Scientist: The site on TusB, a sulfurtransferase complex subunit from a Candidatus Bathyarchaeota archaeon, mixes greasy and charged side chains along a helix and a neighboring strand. How can a nanobody cover the former while satisfying the polar groups around them?

The target is: MLIILSKSPFVGDYASIFDMALRAVQKGEKVGVLHIHDSCTALTSDEYSKKLVDAGLNVYALKADCEARGLLKKIKKEVKIVDYQDWVKLVMDEYDRIVSWT

The starting nanobody is: QVQLQESGGGLVQAGGSLRLSCAASGRVASIFIMGWYRQAPGKERELVATINDDGNTYYADSVRGRFTIARDNAKNTVYLQMNSLNPEDTAVYYCNAYLSPSPTSIYDQYWGQGTQVTVSS

Backbone model:
């Protein structure tokens, strides 16, 4: 399951998304969270990024959205920065279900 | 019930062209991304081309400049124009899509049955 998160988790219903992700991981499903647009700002928080990684989630951010916000140097190394070609391969090859949270 | 139906495959001489079509039918509320895979005998499946709901496209390096993907949103159909075909393009081509049958944010993956493309030298 790949969750595409557009809005900052600090201003949205993040608890519901995180609970869904944890339940899927507990069932043995591969789960990723792709941060696009304003959600990329949350990845400058060590607490937020570590929480996702420690839960067993694959953590991604779209390079273009991070660059537009000046975030590349502030994002944790555990976060996988992906370009548009990588984004397509994540969606098509790496995951079998997409959840778009806007 | 959603189905993907491919058409347009066949036999063509090297240097020729084919146009593949894939239509999504049944209960389709939205399509996140559609595209084409191919698999030649004894080889791994390869992602060939995609088009997403924003109109952004992807092409494998092996087909860039020769293949063009296009989408008709009114018909829920994607087309793959294949020009300058060579024998290495011989494969079964599979349509693939992430789509939702309802106005939800959950997109499941669907596959077509495949269409054979054979390029003779």

Colleague: It depends on which side chains meet which patches. Every structure and binding effect here is computed, and none is measured. Numbering is sequential along each chain, without an antibody scheme, and each trial is compared with the running best, initially the starting design.

Scientist: Does the F32M/Y98V variant lose or gain affinity?

Colleague: It is predicted to lose a great deal. The binder's F32, in CDR1, sits against the target's hydrophobic I4, W87, V91 and I98. Its Y98, in CDR3, lies along target V91, M92, D96, R97 and I98 and hydrogen-bonds to the backbone of V91 and Y95. With both rings gone, no reliable bound arrangement emerges, and neither substitution can be blamed separately.

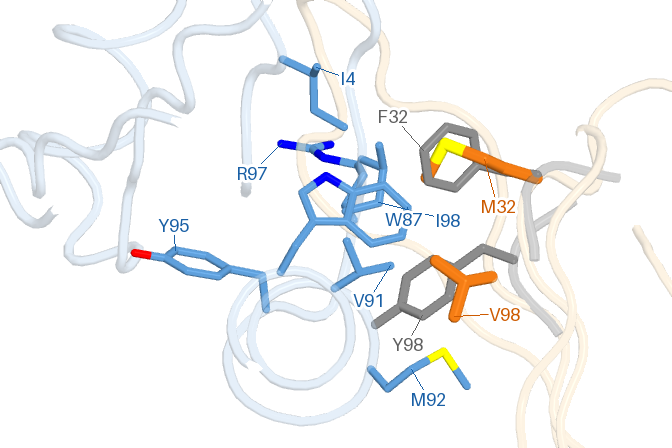
F32M/Y98V overlaid on the earlier pose near target W87, V91 and I98, with old side chains gray, new ones orange and target residues blue. These views use one predicted model apiece and draw its polar contacts as dashes; the discussion ignores those that don't recur across predictions.

Scientist: How would binding shift if the binder took on Y98A alone?

Colleague: It would likely weaken sharply, and the model cannot place the variant with confidence. Alanine, like valine, has neither tyrosine's broad ring nor a hydroxyl to reach the target's backbone. I infer that this position needs the surface, the hydrogen bonding or both.

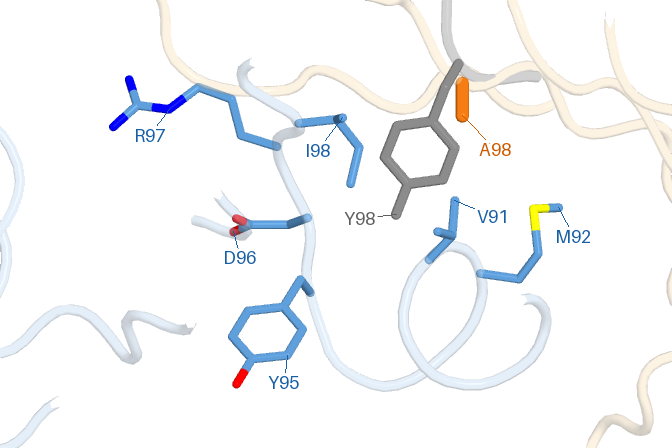
Y98A overlaid on the earlier pose, with target V91, M92 and Y95 through I98.

Scientist: What does Y58R do to binding?

Colleague: It greatly weakens predicted binding, leaving no trustworthy pose. The binder's Y58, in CDR2, rests on Q85, V88 and K89 of the target helix. Arginine replaces a flat ring with a flexible, positively charged chain, which plausibly covers V88 poorly and repels K89.

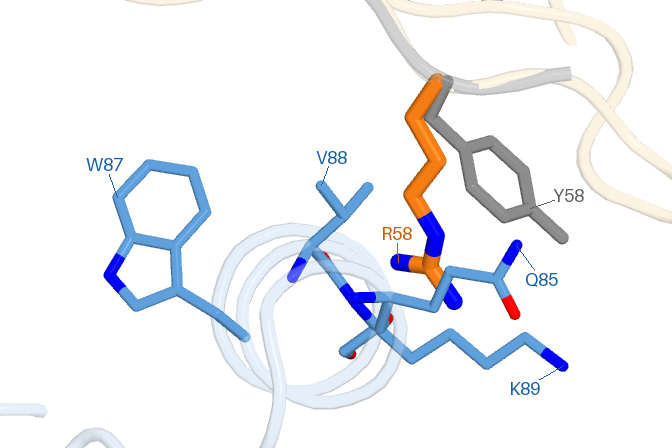
Y58R overlaid on the earlier pose, with target Q85, W87, V88 and K89.

Scientist: Assess whether S105V/Y107D is likely to gain or lose affinity.

Colleague: It is likely to lose heavily, with no convincing complex. These CDR3 residues bind the target strand backbone to backbone, S105 with target S100 and Y107 with target I98. Valine removes a polar side chain, while aspartate puts charge where a ring lay against isoleucine. Either could be responsible.

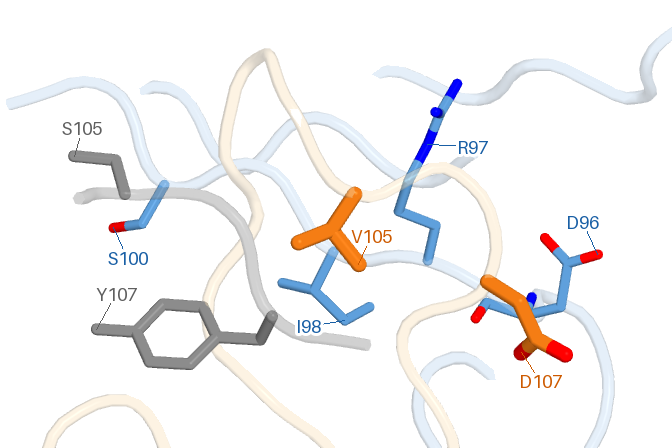
S105V/Y107D overlaid on the earlier pose, with target D96, R97, I98 and S100.

Scientist: What would you expect if N56D were applied to the binder?

Colleague: Expect much weaker binding. N56, in CDR2, touches the target's Y84, and the variant finds no dependable position. Aspartate is about the same size, so its charge or the lost amide donor may be the trouble, though one contact hardly explains so large an effect.

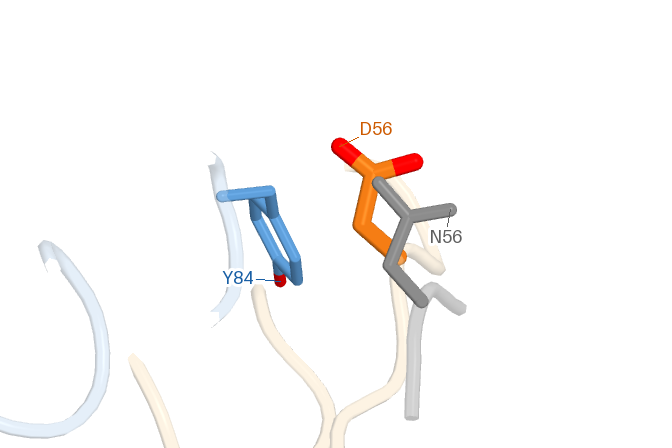
N56D beside target Y84.

Scientist: Does Y58F/Y107V make this a better or a worse binder?

Colleague: A far worse one, by prediction, with its placement unresolved. Phenylalanine keeps the ring facing the target helix but drops the hydroxyl, and valine offers target I98 less surface than tyrosine does. Both remain hydrophobic, so greasiness alone seems insufficient, but their effects cannot be separated.

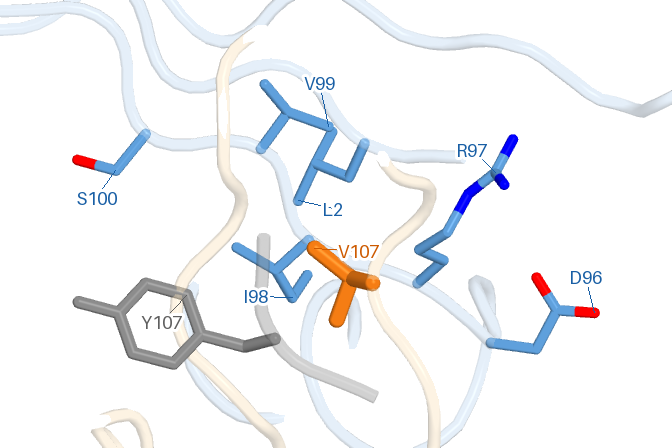
Y107V overlaid on the earlier pose, with target L2 and D96 through S100.

Scientist: Does Y58W/S105N lose or gain affinity relative to the running best?

Colleague: It gains predicted affinity and becomes the running best. The binder's W58 keeps tyrosine's contacts with target Q85, V88 and K89, reaches Y84 and adds a hydrogen bond to Q85, as suits a larger ring with its own donor. N105 retains the hydrogen bonds to target S100 but packs less against it. Elsewhere, binder Y98 gains a bond to the target's M92 backbone, and binder F32 leaves V91. This trial alone cannot divide the credit.

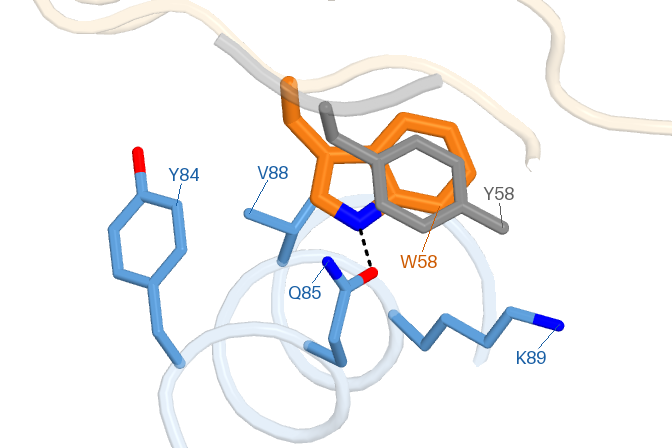
Y58W with target Y84, Q85, V88 and K89.

Scientist: How would binding shift with Q109K?

Colleague: It would probably strengthen, and this substitution is carried forward too. The binder's Q109, in CDR3, hydrogen-bonds to the target backbone at M92 and D96. Lysine preserves both bonds and also lies against D96, while binder N96 eases away from M92. A long, positive side chain plausibly suits this acidic neighborhood, although no salt bridge appears.

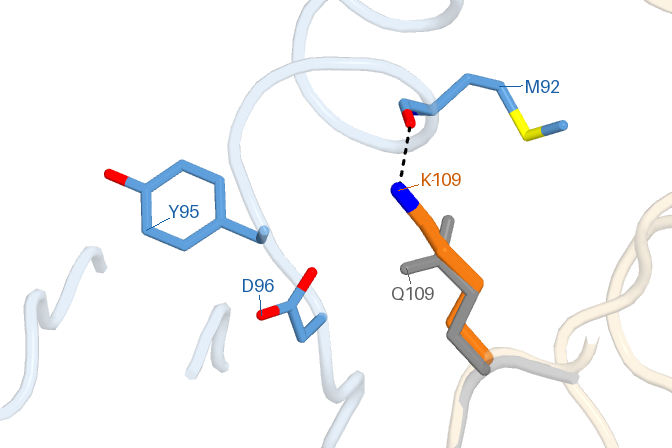
Q109K with target M92, Y95 and D96.

Scientist: What does N96T do to binding?

Colleague: It weakens binding markedly in the prediction. This CDR3 position only grazes target M92 with either side chain, and the losses lie elsewhere. Binder F32 parts from target I98, and binder Y98 loses its bond to the Y95 backbone and its contact with D96. Asparagine may support those rings in a way that branched threonine cannot.

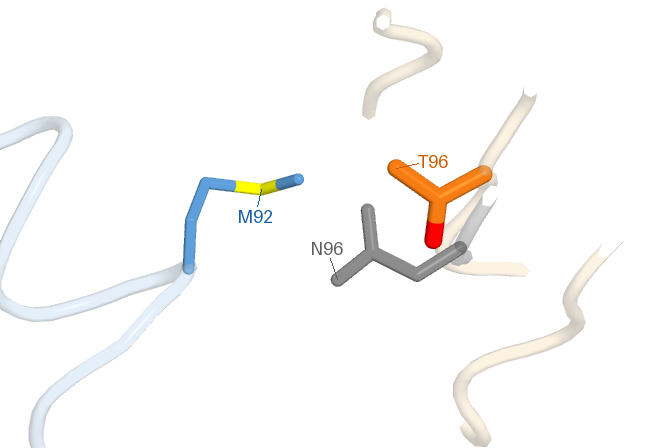
N96T beside target M92.

Scientist: Is D108E likely to gain or lose affinity?

Colleague: Likely neither, so the running best stays. The binder's D108, in CDR3, forms a salt bridge with target R97, whereas the longer glutamate simply rests against it. Binder I106 loses its contact with R97, and binder I33 gains one with target W87. Either these changes offset each other or that salt bridge contributes little.

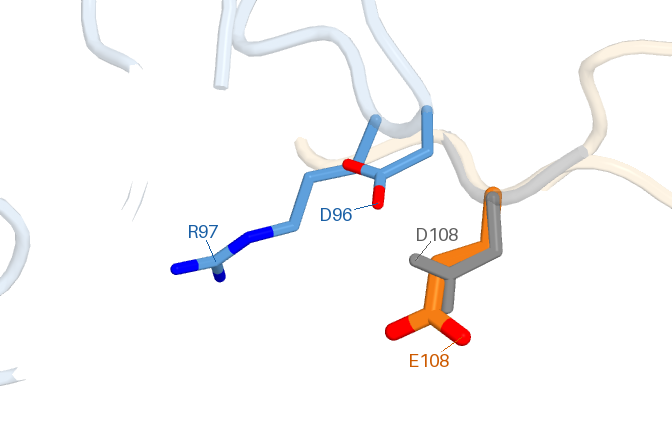
D108E with target D96 and R97.

Scientist: What would you expect from G35S/K109Y?

Colleague: Expect far weaker binding, with no credible docked arrangement. The binder's G35, in CDR1, just brushes target M92, so even serine might crowd that spot. Tyrosine replaces the flexible, charged lysine with a bulky ring beside target M92 and D96. Either or both could disrupt the fit.

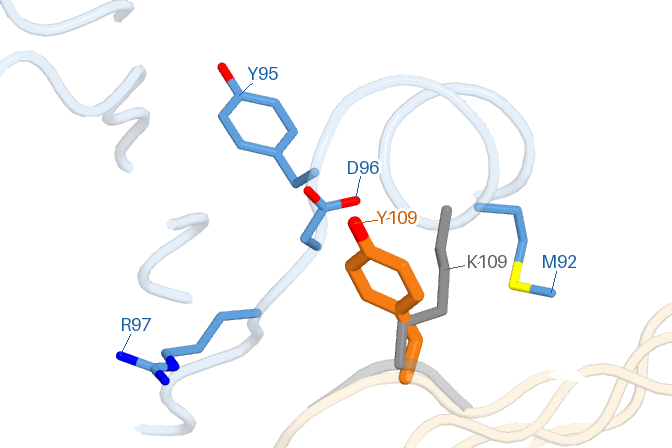
K109Y overlaid on the earlier pose, with target M92, Y95, D96 and R97.

Scientist: Does W58Y give a better or a worse binder?

Colleague: The prediction is a far worse binder that no longer docks convincingly. The reversion removes the indole that spans target Y84, Q85, V88 and K89 and hydrogen-bonds to Q85. With binder N105 still present, it shows that tryptophan itself matters in this background. The contacts don't fully explain the size of the drop, since the starting design docks with tyrosine.

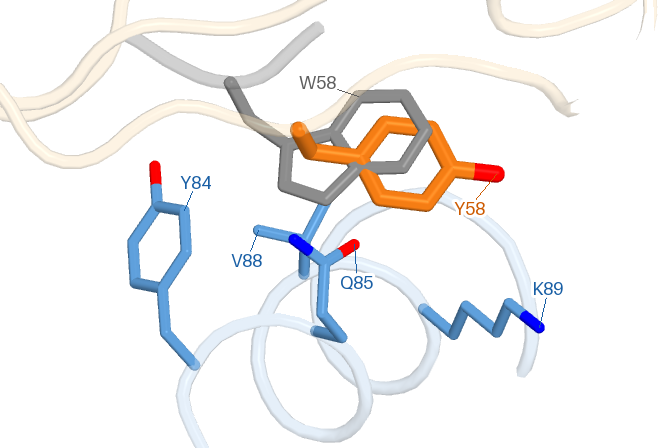
W58Y with target Y84, Q85, V88 and K89.

Scientist: Does the Y107S variant lose or gain affinity?

Colleague: It loses much of its predicted affinity, and its pose becomes uncertain. Serine could in principle keep the backbone bond to target I98, but it cannot cover that side chain as tyrosine does. The ring therefore seems important, which also fits the paired trials with aspartate and valine here.

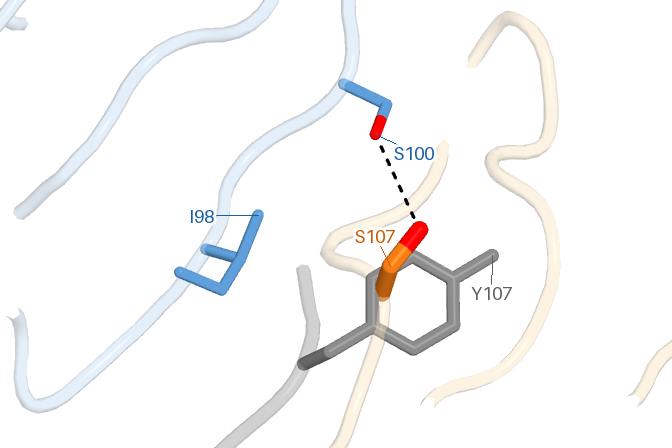
Y107S with target I98 and S100.

Scientist: How would binding shift if the binder took on K109H?

Colleague: It would likely weaken. Histidine makes only glancing contact with target M92 and D96, giving up lysine's hydrogen bonds to both, and binder I106 slips off target R97. A shorter, mostly neutral ring probably cannot reproduce the reach that glutamine and lysine share.

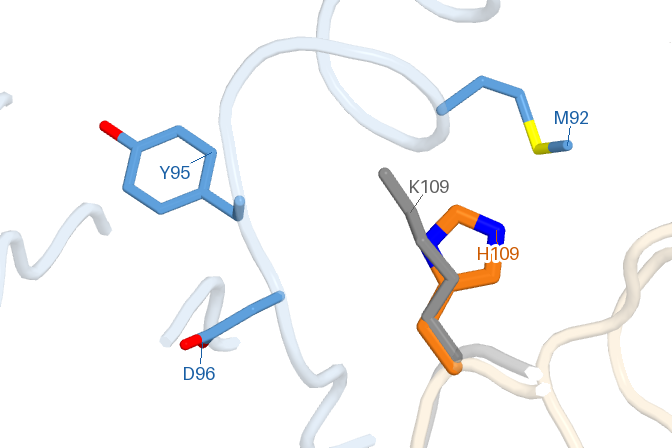
K109H with target M92, Y95 and D96.

Scientist: What does L99I do to binding?

Colleague: It strengthens predicted binding and joins the running best. Neither side chain at this CDR3 position contacts the target consistently, but the binder's I33 gains contact with target W87. Isoleucine's branching near the backbone might steady the loop. That is only a guess, since the same new contact brings no net gain with D108E.

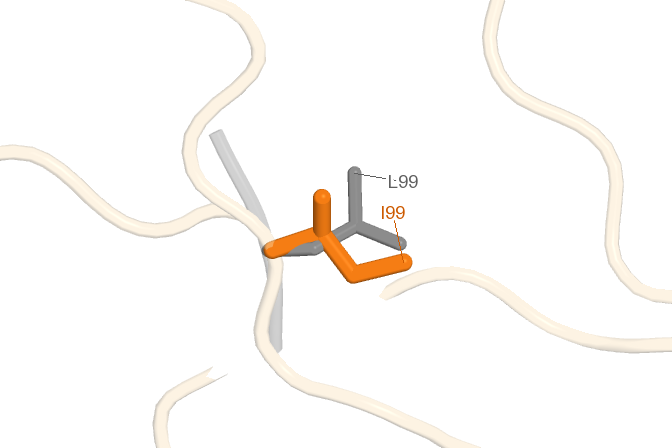
L99I, with no target residue close enough to be drawn.

Scientist: Assess whether F32W/K109R is likely to gain or lose affinity.

Colleague: It is likely to lose affinity. The binder's W32 keeps target I4, W87 and I98 and adds V91. Its R109 retains the bonds to target M92 and D96 and leans on M92, but lacks a bond that lysine now makes to the Y95 backbone. Binder Y107 also stops resting against target I98. The extra bulk may displace neighbors, though neither substitution is isolated.

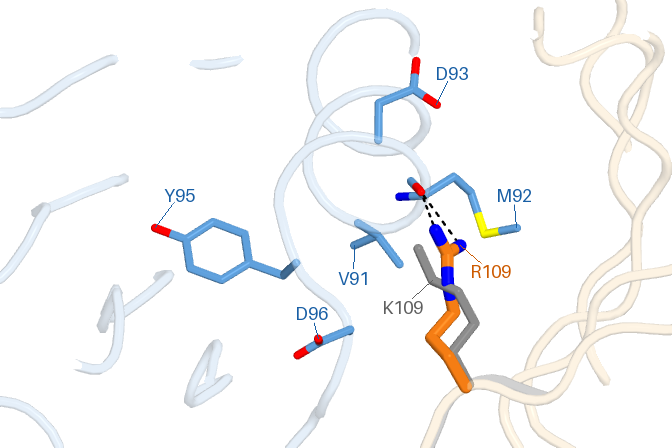
K109R with target V91, M92, D93, Y95 and D96.

Scientist: Which design is best overall?

Colleague: The one carrying Y58W/L99I/S105N/Q109K, which has a confidently modelled interface and is predicted to bind far better than the start.

Its sequence is: QVQLQESGGGLVQAGGSLRLSCAASGRVASIFIMGWYRQAPGKERELVATINDDGNTWYADSVRGRFTIARDNAKNTVYLQMNSLNPEDTAVYYCNAYISPSPTNIYDKYWGQGTQVTVSS

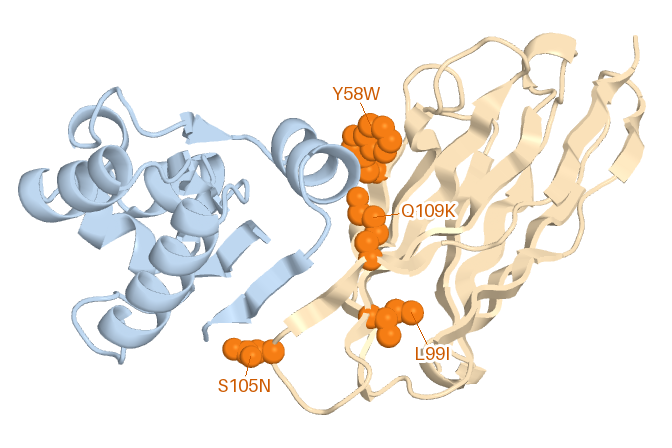
The final complex, with the target pale blue, the binder pale orange and side chains that differ from the start as orange spheres.

Scientist: What does this target want from a binder?

Colleague: The predictions favor aromatic cover with well-placed hydrogen bonds. On the binder, that means tryptophan at 58 against the helix, tyrosine at 98 bonding to the target backbone, and tyrosine at 107 over target I98. Binder F32 covers the hydrophobic patch, while I33, Y37, L47 and T50 surround target M92, though none of these is varied alone.

Along the strand, they favor keeping the backbone pairing through binder 105 and 107, with lysine at 109 beside target D96. Binder 108 accepts either acid, and isoleucine at 99 and asparagine at 96 appear to help indirectly. They disfavor shrinking the rings at 58, 98 or 107, arginine at 58, aspartate at 56, threonine at 96 and a ring at 109.